Substitutions in a nanobody against a GNAT family protein

The target is a GNAT family protein from Actinomycetes: MTSARGGGLATRAVRTVADHAFREGLFRLELGHRVNNPASCGVATRAGFLPEGIERQKLAYGADRFDVELHARLATDPVPDGDLLLPIR

The starting nanobody, numbered sequentially rather than by an antibody scheme, is: QVQLVETGGGLVQPGGSLRLSCAASGFTFSDSLMGWARQVPGKGLEWVSYILDEDELDYQDSVKGRFTISRDNAKSTVYLQMNSLKPEDTAVYYCATIQEFEISGGIRLSWGQGTQVTVSS

Co-folded model of the target and the binder:
Amino acid sequence: MTSARGGGLATRAVRTVADHAFREGLFRLELGHRVNNPASCGVATRAGFLPEGIERQKLAYGADRFDVELHARLATDPVPDGDLLLPIR
Amino acid sequence: QVQLVETGGGLVQPGGSLRLSCAASGFTFSDSLMGWARQVPGKGLEWVSYILDEDELDYQDSVKGRFTISRDNAKSTVYLQMNSLKPEDTAVYYCATIQEFEISGGIRLSWGQGTQVTVSS
Repeated sequence: MTSARGGGLATRAVRTVADHAFREGLFRLELGHRVNNPASCGVATRAGFLPEGIERQKLAYGADRFDVELHARLATDPVPDGDLLLPIR
Repeated sequence: QVQLVETGGGLVQPGGSLRLSCAASGFTFSDSLMGWARQVPGKGLEWVSYILDEDELDYQDSVKGRFTISRDNAKSTVYLQMNSLKPEDTAVYYCATIQEFEISGGIRLSWGQGTQVTVSS
């Protein structure tokens, strides 16, 4: 286990939001990030969101458009934990 | 449109205190996770604390016991009480929210513009 300062907190924040949404009855949650963003991809993955594909040119910043990598998590998916095994963890 | 506006930053001596406030608008505040992150000079952005409600909140280890996060849903405001400040706490502090959108199931992270906190003799 690493002791990088604040290093698990973003993941725990996303997990907290997801758990709350599921308690309120939502079934499917979606989380997207720009492609080639390993930090955001890592947070999504560690929070239990599985990749589902690329949404072409979804985001616009001024005249530029960017692809988005979509992740999703279902209420019936395994709860993420500290286990080393993909996809359980 | 989501807007997050931080106030309360400034210059303070080691051991001092500051209280940061973040006024939020453009979304359903009471349903959203609120938090604080900071950009320490020469380092990456790191989360400091988050709060969903009084029973679901957390802190990074280096600020536990010194910082307290709270929220006032009636005023759509989140606070960070920072006590026993150290030079290592010098950073730009950003308010953040993670929203969940019931219709789409989408989760979105939004940030404020930041407030400078400087802890120095």

Every structure and outcome here comes from computer prediction, with no laboratory measurement behind it.

Does the binder's Y50Q variant retain less affinity than the starting design? Yes, it is predicted to retain far less. Y50, in CDR2, lies against L9, R12, A13 and T16 on a target helix and hydrogen-bonds to T16. The variant has no reliable pose. Glutamine can form hydrogen bonds, but probably cannot replace the ring's broad packing surface.

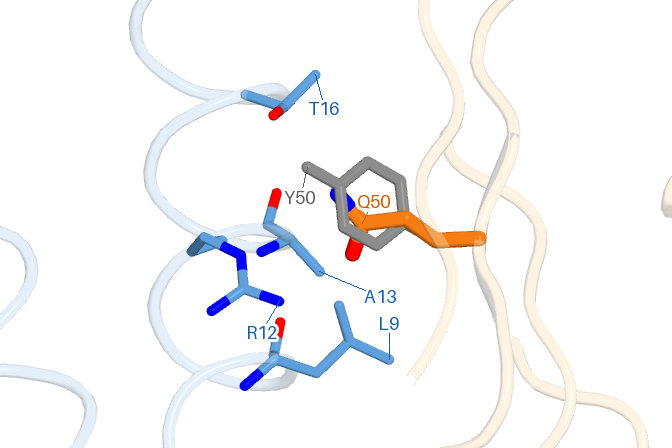
Y50Q overlaid on the earlier pose by target L9, R12, A13 and T16, with the old side chain gray, the new one orange and the target's residues blue. Here and below, any dashes link polar atoms that lie close in one sampled model; the text goes by what most predictions agree on, which may be fewer bonds.

What would you expect E100R with I107R to do to binding, if anything? The pair is predicted to weaken it. In CDR3, E100 touches target V17 and A21 near the like-charged E24, while I107 nestles against V17, L29 and F49. No dependable pose emerges. Arginine might complement E24, but two positive charges probably suit this largely nonpolar surface poorly.

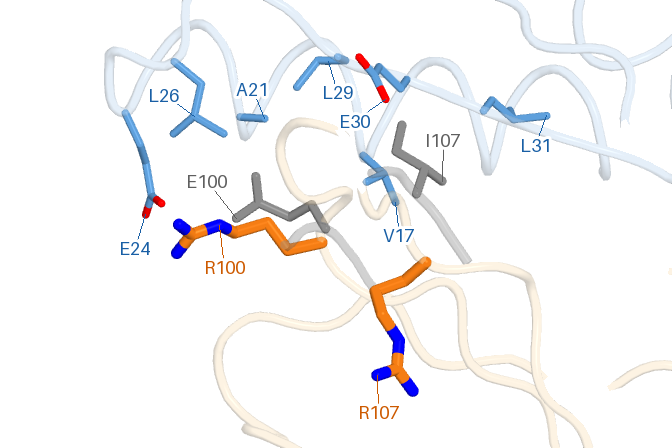
E100R and I107R overlaid on the earlier pose, near target V17, A21, E24 and L29.

True or false: L33I makes the nanobody a weaker binder? True, it is predicted to be much weaker. L33, in CDR1, rests on target A13, T16 and V17, and the variant cannot be placed with confidence. Isoleucine is equally large and nonpolar but branches closer to the backbone, so shape seems to matter here.

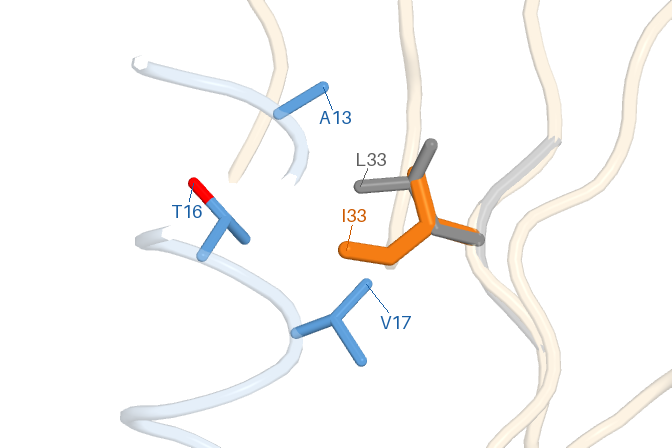
L33I overlaid on the earlier pose, beside target A13, T16 and V17.

How do E102M and G105M together affect complex formation? It is predicted to be disfavored. In CDR3, E102 touches target L26, and G105 makes a backbone hydrogen bond with E30 on a target strand. The variant's pose is uncertain. Losing glycine's flexibility could hinder that pairing, though either substitution may be responsible.

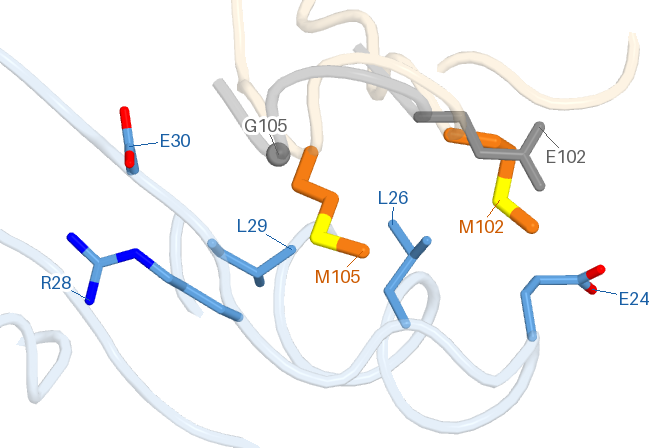
E102M and G105M near target L26, R28, L29 and E30.

Is binding worse or better with D58Q and Y59V? Far worse, by prediction. In CDR2, D58 contacts target L9 and forms a salt bridge with R12, whereas Y59 only grazes them. This candidate has no trustworthy pose. Removing the negative charge is a plausible cause, but Y59V may contribute.

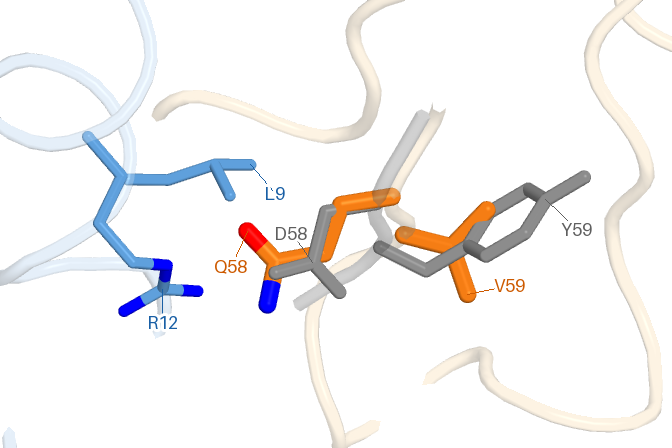
D58Q and Y59V overlaid on the earlier pose, by target L9 and R12.

Does the candidate with D58G and G105A retain less affinity than the starting design? Yes, much less is predicted, again without a reliable pose. Glycine at binder position 58 cannot pair with target R12, and alanine at 105 restricts the backbone that bonds to E30. Either could explain the loss.

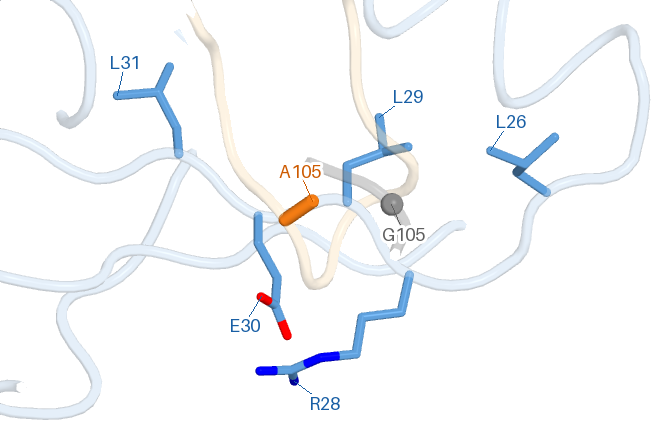
G105A overlaid on the earlier pose, near target R28, L29 and E30.

What might T28N with I107L do to binding strength? They are predicted to strengthen it, and this candidate becomes the current lead. Binder position 28, in CDR1, has no lasting target contact either way. L107 keeps the packing on target V17 and F49 and the backbone hydrogen bond to E30, but leaves L29, while the binder's E100 trades V17 for L26. Leucine may fit more comfortably, although neither substitution is tested alone.

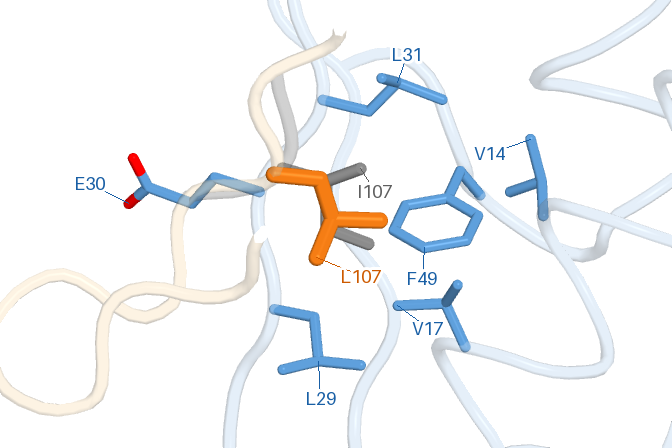
I107L among target V17, L29, E30 and F49.

True or false: G105N weakens binding relative to the current lead? True, weaker binding is predicted. N105 preserves the backbone hydrogen bond to target E30, but the binder's E100 loses touch with A21. This isolated substitution suggests that the loop sits best with glycine, in keeping with the methionine and alanine candidates.

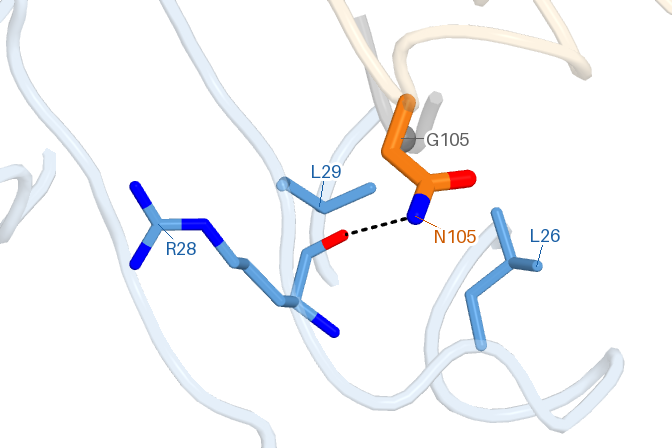
G105N near target L26, R28 and L29.

What outcome do you predict for complex formation with Y50R and D58L? It is computed to be strongly disfavored, with no credible pose. The binder gives up both the ring covering the target helix and the charge paired with R12. Placing arginine beside target R12 may add repulsion.

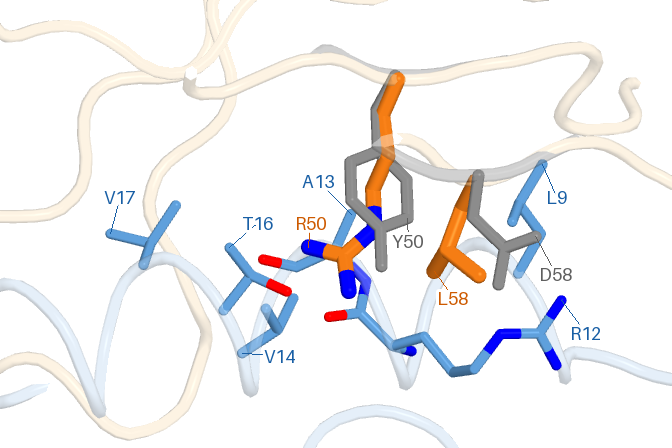
Y50R and D58L overlaid on the earlier pose, by target L9, R12, A13 and T16.

Does G106R make binding worse or better? Better, the prediction says, and it joins the current lead. G106, in CDR3, hardly reaches target E30. Arginine lies against E30 and forms salt bridges with E30 and E55, although it approaches the positive K58 and the binder's E100 loses A21. A side chain here apparently helps, but this comparison cannot show that the charge is the reason.

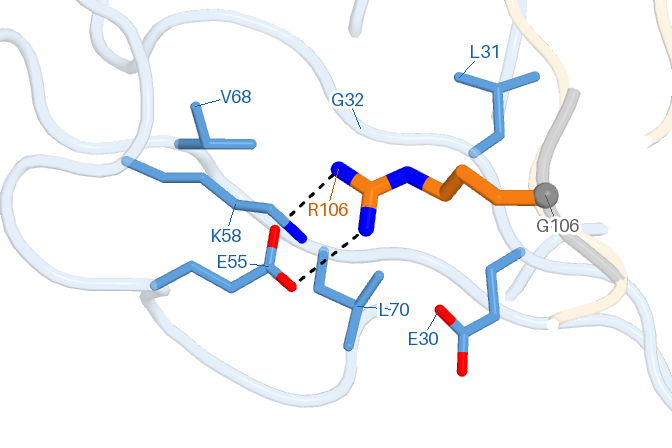
G106R beside target E30, E55 and K58.

Does the variant with E56P and L109M hold less affinity than the current lead? Yes, far less is expected. E56, in CDR2, contacts target T16 and forms a salt bridge with R23, while proline merely brushes T16 and L86. In CDR3, L109 has no steady contact, and methionine only skims target V14 and V43. The lost salt bridge or proline's rigid backbone may be responsible, though L109M cannot be excluded.

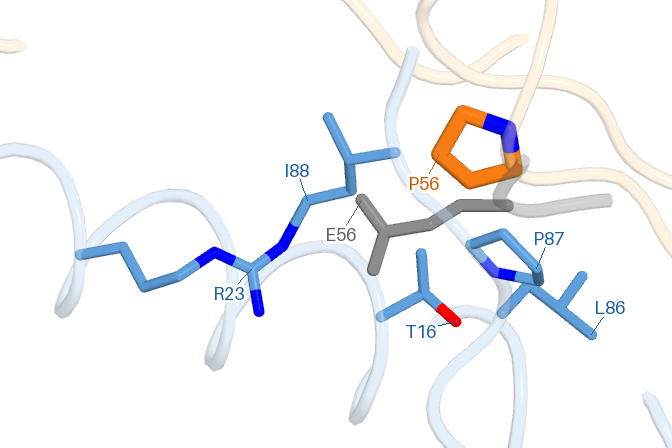
E56P with target T16, R23 and L86.

What would you expect from D55E with E100L? Stronger binding is predicted, and both enter the current lead. Binder position 55, in CDR2, makes no consistent target contact before or after. E100 touched target L26, and leucine reaches both L26 and A21, although the binder's L107 loses F49. An uncharged, oily side chain plausibly suits this patch, but its effect is not separated from that of D55E.

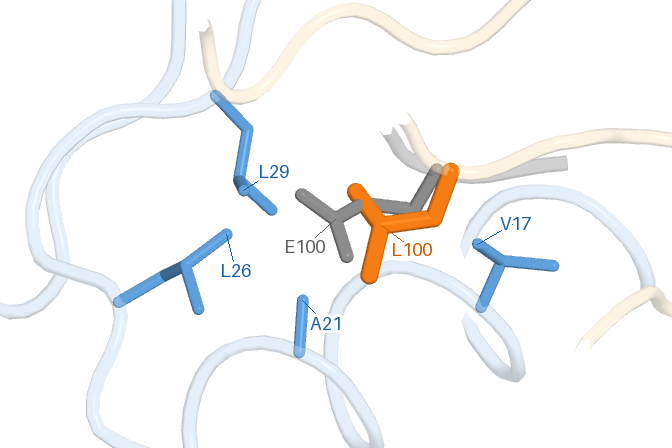
E100L near target V17, A21, L26 and L29.

True or false: R106V gives a weaker binder? False, predicted binding barely shifts, and the current lead keeps arginine. Valine gives up the salt bridges to target E30 and E55 and scarcely meets E30, but it also removes the charge near K58. Meanwhile, the binder's E102 gains packing on L26, and L107 on L29. These changes may offset one another, so the salt bridges appear dispensable.

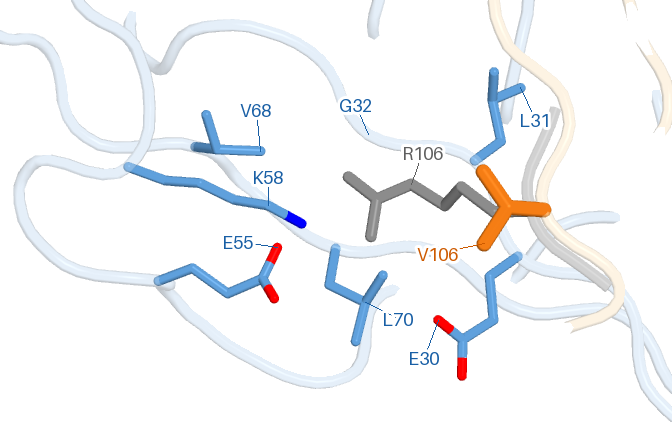
R106V near target E30, E55 and K58.

How does S104T affect complex formation? It is predicted to leave it essentially unaffected, and is not carried forward. At this CDR3 position, serine and threonine both only graze target R28 and E30, so the added methyl group probably has little to press against.

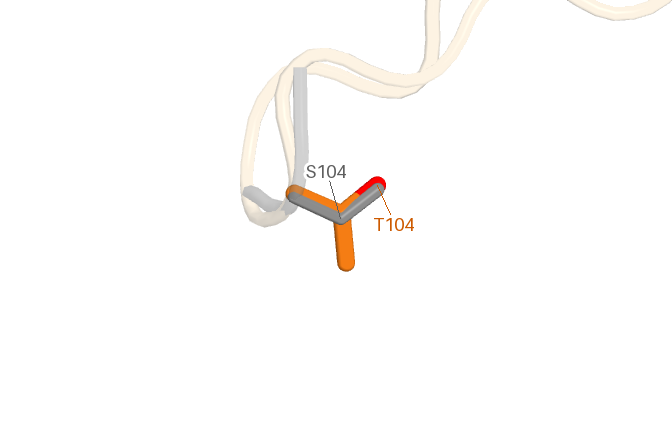
S104T, with no target residue close enough to be drawn.

Is binding worse or better with R106Y and L107N? It is predicted to be much worse, and the pose shifts. Y106 lies on target K58 and L59 in place of arginine's partners E30 and E55. N107 touches L31, without leucine's packing on V17 or backbone bond to E30. The binder's G105 also loses its E30 bond, and L100 moves from A21 and L26 to V17. Since valine is tolerated at 106, polar asparagine at a nonpolar site is a reasonable suspect, though tyrosine's bulk may contribute.

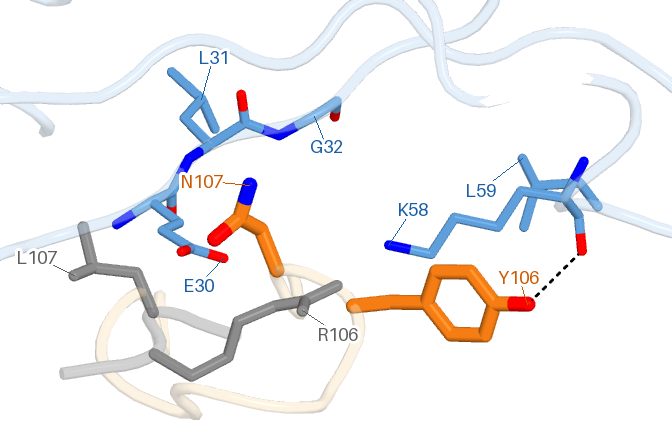
R106Y and L107N with the old binder overlaid on the new pose, near target E30, L31, K58 and L59.

Does the E102Q variant retain less affinity than the current lead? No, it is predicted to retain about the same, so E102 stays. Both side chains make only glancing contact with target L26, suggesting that the charge matters little here.

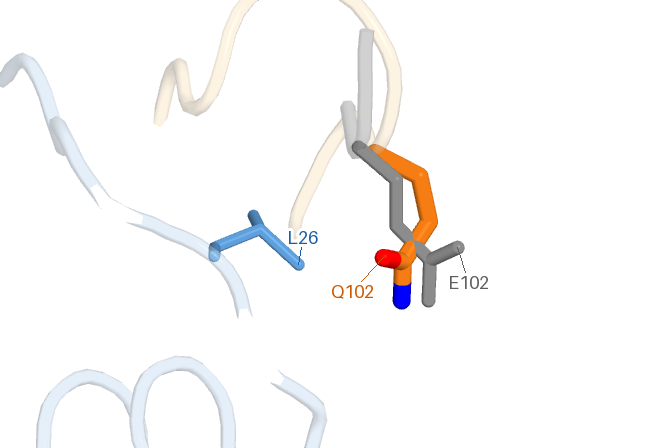
E102Q beside target L26.

The best design carries T28N, D55E, E100L, G106R and I107L. It has a confidently modelled interface and is predicted to bind far better than the starting design: QVQLVETGGGLVQPGGSLRLSCAASGFNFSDSLMGWARQVPGKGLEWVSYILDEEELDYQDSVKGRFTISRDNAKSTVYLQMNSLKPEDTAVYYCATIQLFEISGRLRLSWGQGTQVTVSS

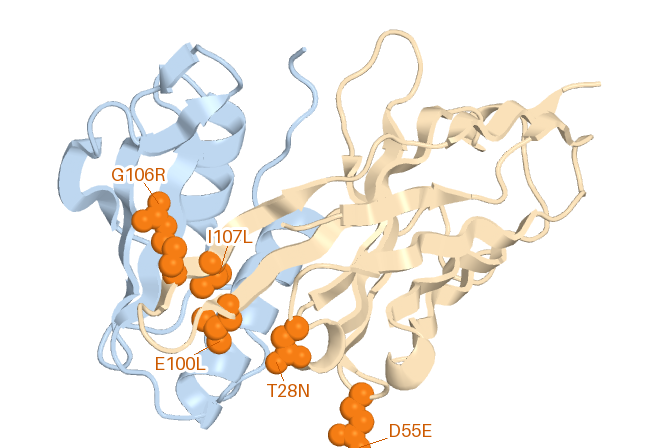
The whole final complex, with the target pale blue, the binder pale orange and the side chains that differ from the start as orange spheres.

Against the target's helix, the predictions favor keeping the binder's original packing residues, especially leucine at 33 and tyrosine at 50, where single substitutions are very costly. W47, L52 and I98 also cover this helix but are never varied. Acidic residues at 56 and 58, facing target R23 and R12, appear worth keeping, although that evidence comes from paired substitutions.

In CDR3, the predictions favor leucine at 100 against target A21 and L26, glycine at 105, and leucine at 107 against V17, with the backbones of 105 and 107 bonded to E30. Arginine at 106 improves on glycine, and valine does about as well as arginine. Conservative substitutions at 102 and 104 make little difference. The predictions argue against reshaping the side chains at 33 and 50 or replacing G105. More tentatively, they disfavor removing the acids at 56 and 58 and putting a polar or charged residue at 107.